# Mutating a nanobody against a Mycoplasmopsis glycophila ATPase

The starting design was a 116-residue nanobody directed at a putative AAA+ ATPase from Mycoplasmopsis glycophila, possibly just one domain of it. All structures and outcomes here came from a prediction model, with no experimental check.

Target sequence: MENIIFNELRIRGYNVDVGVVIHRTEQEYKQLEIDFVAEKHNQKIYIQSALNLDDPAKLQQETKSLLALNDFFKKIVIVKNYSKTRIDQNGIIYMGLFEFLLNDEL

Starting nanobody: QVQLQESGGGLVQAGGSLRLSCAASGNTSSIFSMGWYRQAPGKEREFVAGIREVGIKYADSVKGRFTISRDNAKNTVYLQMNSLKPEDTAVYYCAALHADNGRQYWGQGTQVTVSS

The predicted pose of the binder on its target:
Amino acid sequence: MENIIFNELRIRGYNVDVGVVIHRTEQEYKQLEIDFVAEKHNQKIYIQSALNLDDPAKLQQETKSLLALNDFFKKIVIVKNYSKTRIDQNGIIYMGLFEFLLNDEL
Amino acid sequence: QVQLQESGGGLVQAGGSLRLSCAASGNTSSIFSMGWYRQAPGKEREFVAGIREVGIKYADSVKGRFTISRDNAKNTVYLQMNSLKPEDTAVYYCAALHADNGRQYWGQGTQVTVSS
């Protein structure tokens, strides 16, 4: 699934990297990963991917790094088994894989 | 559809102040958040400040100098910029995130130039 998303983002003209978010405590740094940081002239979008989010622990795991960001750039979770786009109370966008592939605007 | 119109940019000396406005029109009832971004020539667009019903965020580089506020009756977001520095020189863009499908709408931008 990640290769499909990566290739689609590249085809759309994004520069795509793996993201790292540093969460600092007084005693140590924690590194959180973001699957895709997609950058295009004038845009930055953070993207996580999952097959499903049926398990609440999986949901928290996939969103933790997005919530640690201190900005209002778009934050998307692409979920393979979802069919409808929705936004949660934190501004995270949930999108099905097929909706992502068929809709050429992020 | 949401349309955004920025205003209030201009030329100002270092240490000065400007107030930017962003008026939203169209389908404004479903706006989740609004924010200010800026882009200097040859640089990537960066986040400046954002406001939603439950919270405000600022970029570290502007914290304490810039203040974002909202007038819901006018569907307008403001950016009060104090203690301006030459490094603040950029085109400032307003953006709104629409709650229905996560589409983001952008204004045309307003130029802010801070001379030394």
């Amino acid at each position: 699934m990640e290769n499909i998303i990566f290739n689609e983002l590249r085809i759309r003209g994004y520069n795509v990297d793996v993201g790292v978010v540093i969460h600092r405590t007084e005693q140590e740094y924690k590194q959180l990963e973001i699957d895709f940081v997609a950058e295009k002239h004038n845009q930055k979008i953070y993207i996580q991917s999952a097959l499903n989010l049926d398990d609440p622990a999986k949901l928290q795991q996939e969103t933790k790094s997005l919530l640690a960001l201190n900005d209002f750039f778009k934050k998307i979770v692409i979920v393979k088994n979802y069919s409808k786009t929705r936004i949660d109370q934190n501004g995270i966008i949930y999108m099905g894989l097929f909706e992502f592939l068929l809709n050429d605007e992020l | 559809q949401v349309q955004l119109q920025e205003s209030g940019g201009g030329l100002v000396q270092a240490g000065g102040s400007l107030r930017l406005s962003c008026a939203a029109s169209g389908n404004t009832s479903s706006i989740f958040s609004m924010g200010w971004y800026r882009q200097a020539p040859g640089k990537e667009r960066e986040f400046v400040a954002g406001i939603r019903e439950v919270g405000i965020k600022y970029a570290d580089s502007v914290k304490g100098r810039f203040t974002i506020s909202r007038d819901n009756a006018k569907n307008t977001v403001y950016l009060q910029m104090n203690s301006l520095k030459p490094e603040d020189t950029a085109v400032y863009y307003c953006a709104a995130l629409h709650a229905d499908n996560g589409r983001q709408y952008w204004g045309q931008g307003t130029q802010v130039t801070v001379s030394s």

Numbering runs sequentially along each chain, without an antibody scheme.

The nanobody used both its framework and its CDR loops to bind in the model. Its S33, Y37, F47, R52 and K57 surrounded the target's loop residue F72, while its F32 lay against the target's I87, Q89, N90 and G91. In CDR3, L97 touched the target's I87, G102 and Q104 met the target's K74, and R103 formed a salt bridge with the target's E105.

## Trial 1

The mutations were F to Y at position 32 and Y to N at position 58, and the calculation strongly disfavored them. Originally, F32 rested on the target's I87 and Q89 to G91, and the Y58 backbone hydrogen-bonded to the target's N70. The mutant could not be placed reliably. An added hydroxyl at 32 or a lost ring at 58 might have been responsible.

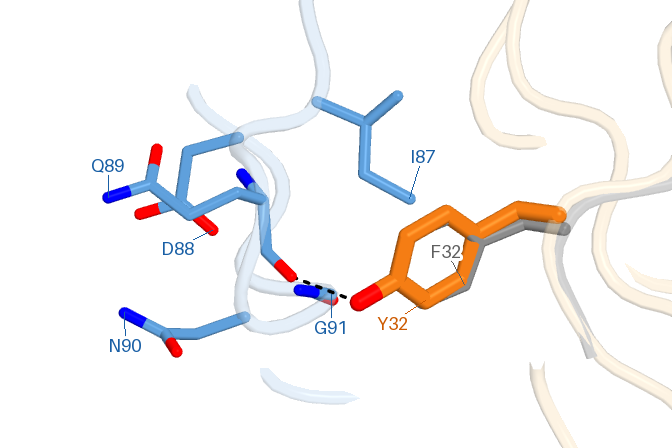
F to Y at position 32 near target residues I87 to G91, with the old side chain gray, the new one orange and the target blue. The close-ups each come from a single predicted structure, whose polar contacts are dashed; the text goes by what most predictions agree on, which may be fewer bonds.

## Trial 2

R to N at position 52, with L to Y at position 97, was predicted to destabilize the complex severely. R52 had lain against the target's F72 and bonded to its Q89 backbone, while L97 touched its I87. No dependable pose emerged. Asparagine may have been too short, or tyrosine too bulky.

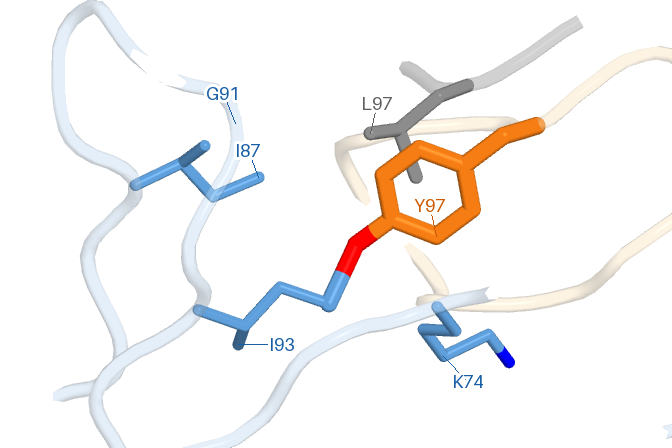
L to Y at position 97, with the target's K74, I87, G91 and I93.

## Trial 3

R to M at position 52 and H to L at position 98 were together favored by the calculation. M52 gave up arginine's hydrogen bond but stayed against the target's F72 and also touched its N90. A flexible, uncharged chain plausibly suited that aromatic neighbor, although the binder's F47 lost contact with the target's F73. Neither residue at 98 touched the target consistently, but an indirect contribution remained possible. Both mutations entered the running best.

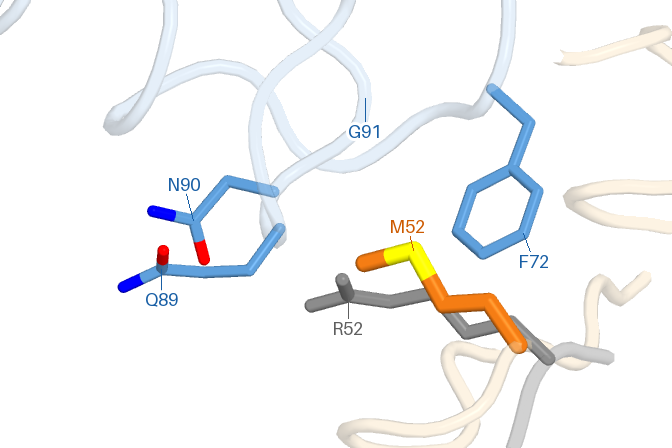
R to M at position 52, beside the target's F72, Q89, N90 and G91.

## Trial 4

Changing S to H at position 33 and V to S at position 54 was predicted to stabilize the complex. Histidine, like serine, contacted the target's F72, but offered it a ring. Position 54 only grazed the target's Q89 before and after, where a small polar residue may have suited better. The binder's Q104 also gained a hydrogen bond to the target's F72 backbone. Both mutations were kept, with the credit unresolved.

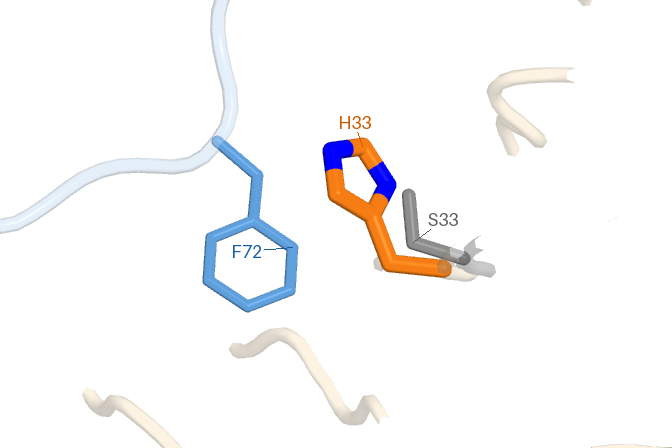
S to H at position 33, next to the target's F72.

## Trial 5

I to Y at position 51 and Y to F at position 58 were heavily disfavored by the calculation. Position 51 still only brushed the target's F72, and 58 kept its backbone bond to the target's N70. Elsewhere, M52 gained contact with the target's G91, but Y37 lost its packing on the target's F72 and Q104 lost both its contacts. Added bulk at 51 may have shifted the binding face.

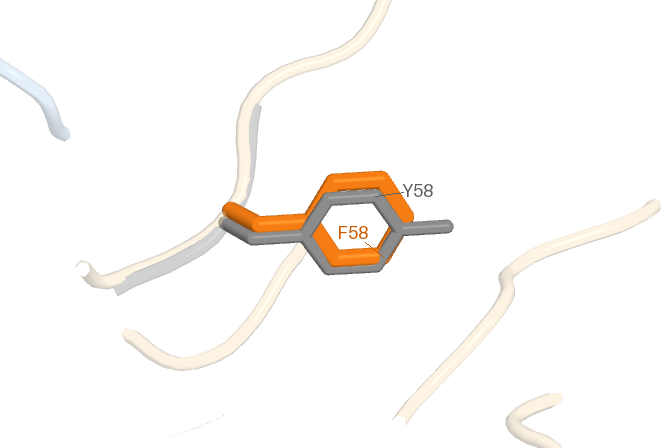
Y to F at position 58, with no target residue near enough to draw.

## Trial 6

With H to G at position 33 and R to G at position 103, the predicted complex was greatly destabilized. The model found no convincing arrangement. Glycine removed both the side chain against the target's F72 and the charge paired with its E105, and may have loosened both loops.

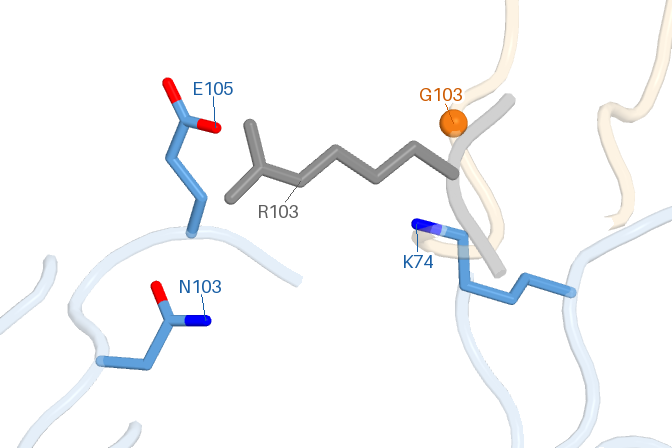
R to G at position 103, with the target's K74, N103 and E105.

## Trial 7

The calculation strongly disfavored M to V at position 52 combined with A to V at position 99. V52 still touched the target's F72, and V99, like alanine, scarcely reached its I87. However, the binder's F32 and L97 both lost their packing on I87. Branched valines might have disturbed the loops that cover this hydrophobic spot.

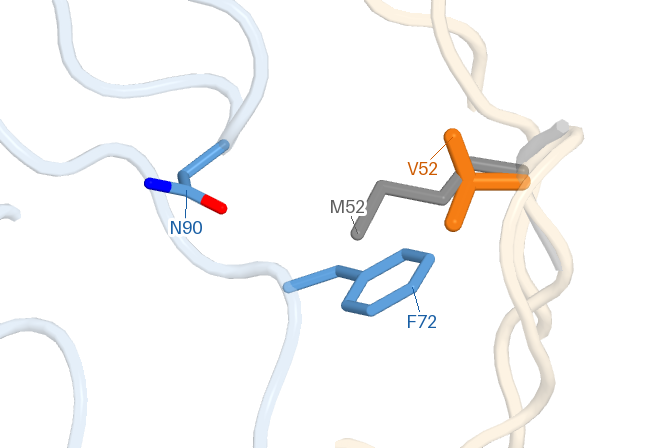
M to V at position 52, near the target's F72 and N90.

## Trial 8

L to V at position 97, alongside R to G at position 103, was predicted to be highly destabilizing. The pose became uncertain. Valine shortened the side chain that had reached the target's I87, and glycine could not pair with its E105. Sharing the arginine loss with trial 6 made that a suspect, though it was not isolated.

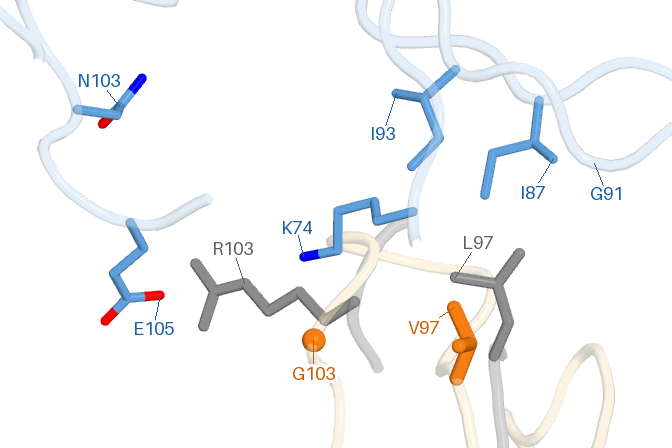
L to V at position 97 and R to G at position 103, with target residues including K74, I87 and E105.

## Trial 9

F to Y at position 32 and I to F at position 51 were sharply disfavored in the calculation. No trustworthy pose remained to compare with F32's contacts around the target's I87 or I51's glancing contact with its F72. Each mutation echoed an earlier setback, so either the hydroxyl at 32 or a ring at 51 could have been at fault.

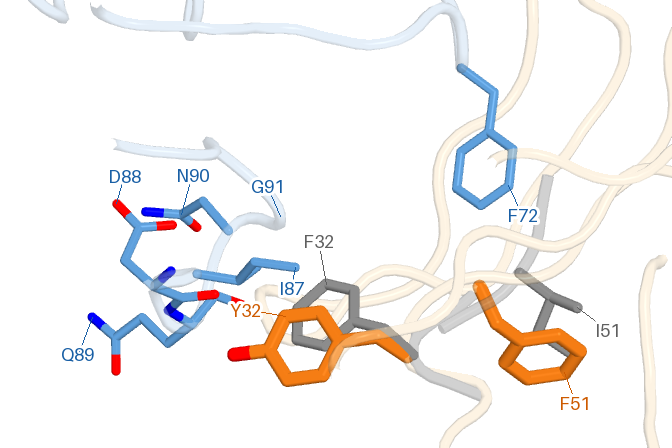
F to Y at position 32 and I to F at position 51, with the target's F72 and I87 to G91.

## Trial 10

A to N at position 59 left predicted stability essentially unchanged. Alanine had only skimmed the target's N70, and asparagine made no lasting contact, suggesting a peripheral position. The running best kept alanine.

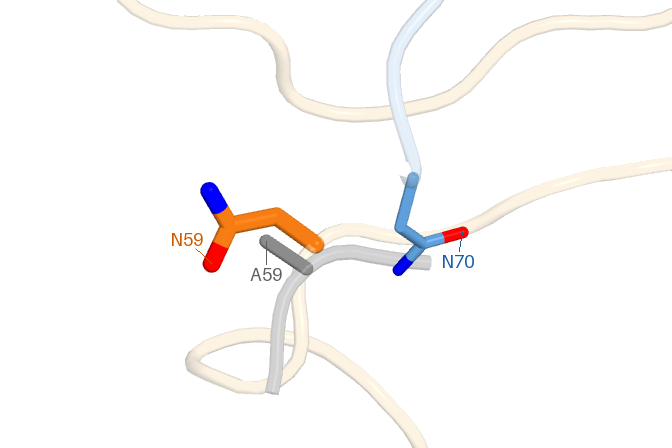
A to N at position 59, near the target's N70.

## Trial 11

Reverting H to S at position 33 while changing Q to R at position 104 was disfavored by the calculation. The contacts did not explain it: S33 still touched the target's F72, and R104 preserved the bond to that residue's backbone and the packing on the target's K74. A positive charge beside that lysine, or a smaller side chain at 33, may have been costly.

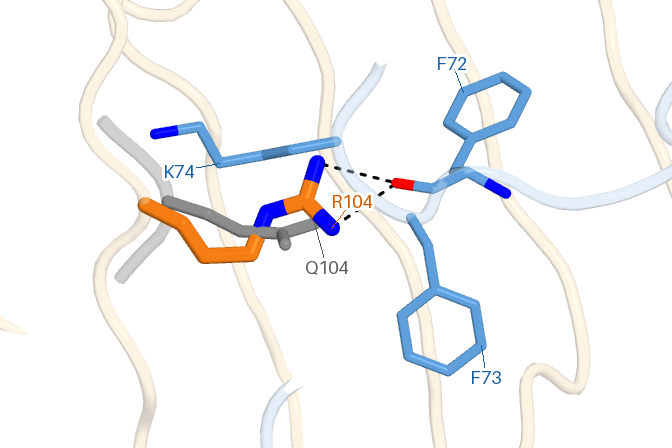
Q to R at position 104, with the target's F72, F73 and K74.

## Trial 12

L to I at position 97 plus G to Q at position 102 was predicted to destabilize the complex substantially. Q102 retained the backbone bond to the target's K74 and added contacts with its T85 and I93. But I97 only grazed the target's K74 and I87, and Q104 lost its bond to the target's F72. The new contacts apparently did not make up for these losses.

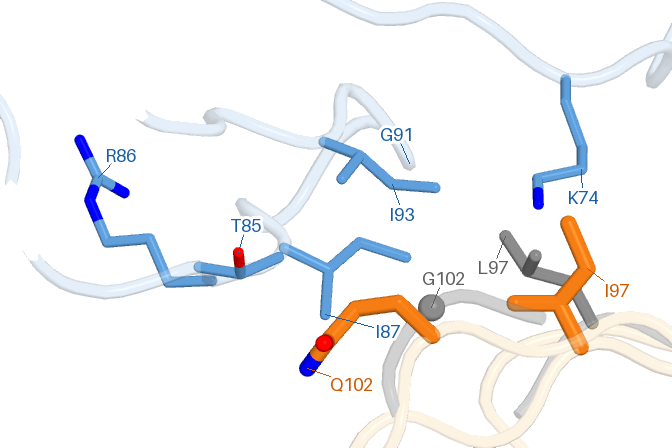
G to Q at position 102 and L to I at position 97, with target residues including K74, T85, I87 and I93.

## Trial 13

G to F at position 102, made alone, was favored by the calculation. The backbone bond to the target's K74 survived, and the new ring lay across the target's T85, R86, I87 and I93. It probably covered a largely nonpolar surface that glycine had left open, and suited it better than glutamine's amide. The binder's L97 lost its packing on I87, while S54 gained a hydrogen bond to the target's Q89 backbone. F102 joined the running best.

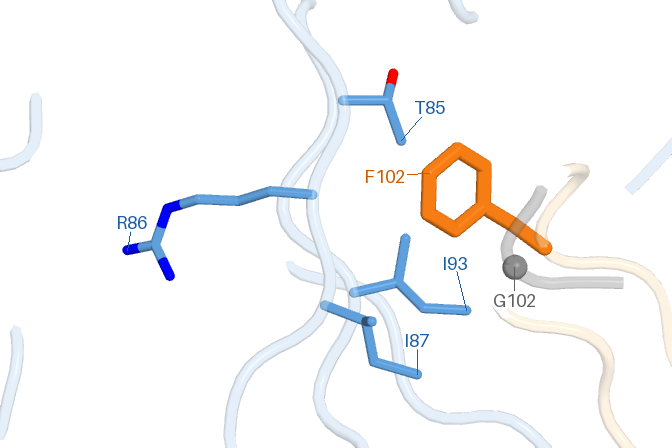
G to F at position 102, against the target's T85, R86, I87 and I93.

## Trial 14

A large destabilization was predicted for R to S at position 103 with Q to P at position 104. The model could not settle on a pose. Serine lacked the charge to pair with the target's E105. Proline could not donate glutamine's hydrogen bond to the target's F72, and may have distorted CDR3.

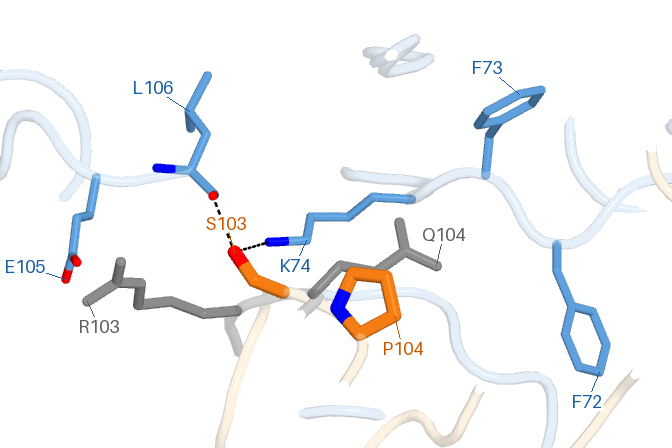
R to S at position 103 and Q to P at position 104, with target residues including F72, K74 and E105.

## Trial 15

The calculation was about indifferent to H to N at position 33. Both residues contacted the target's F72, so a ring at 33 appeared unnecessary. Histidine stayed in the running best.

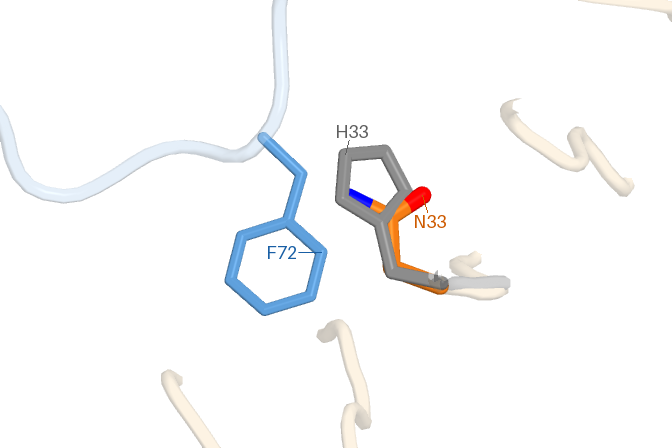
H to N at position 33, beside the target's F72.

## Trial 16

G to Y at position 50 and A to L at position 59 were strongly disfavored by the calculation. Y50 packed against the target's F72, which glycine had hardly touched, and L59 lost alanine's faint contact with its N70. The binder's F47 and Y58 also lost their contacts with N70, and K57 lost its bond to the target's L69 backbone. Since 59 had tolerated asparagine, the likelier cause was tyrosine wedging the target's loop away.

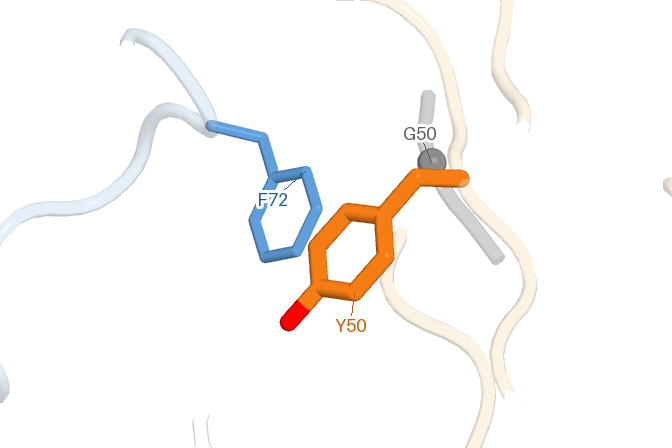
G to Y at position 50, next to the target's F72.

## What this target wants

The overall best was the design from trial 13, which had a confidently modelled interface and was strongly favored over the start. It carried S to H at position 33, R to M at position 52, V to S at position 54, H to L at position 98 and G to F at position 102.

Final nanobody: QVQLQESGGGLVQAGGSLRLSCAASGNTSSIFHMGWYRQAPGKEREFVAGIMESGIKYADSVKGRFTISRDNAKNTVYLQMNSLKPEDTAVYYCAALLADNFRQYWGQGTQVTVSS

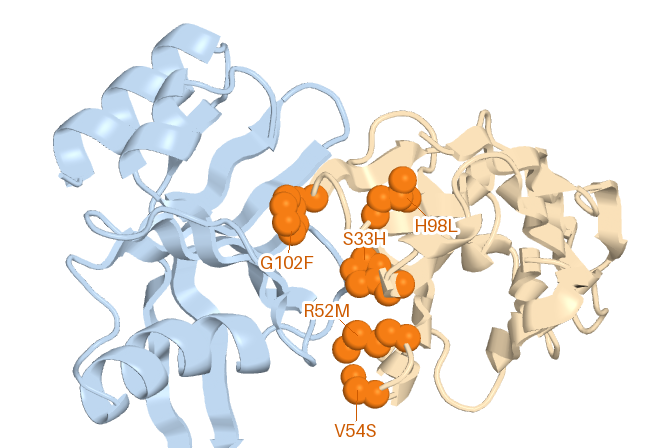
The whole final complex, with the target pale blue, the binder pale orange and side chains differing from the start as orange spheres.

The predictions favored covering two hydrophobic sites. Around the target's F72, the binder used aromatic Y37 and F47, flexible M52, and histidine or asparagine at 33. Around the target's I87, it used phenylalanines at 32 and 102, with 102 providing the only gain traced to a single mutation.

Polar contacts framed these sites in the model. The binder's Y37 and Q104 bonded to the target's F72 backbone, S54 to its Q89, K57 to its L69 and Y58 to its N70, while R103 paired with its E105.

The predictions argued against aromatic bulk at binder positions 50 and 51, tyrosine at 32, shorter side chains at 52, and replacing L97, R103 or Q104. All of those changes came in pairs, so each warning is tentative.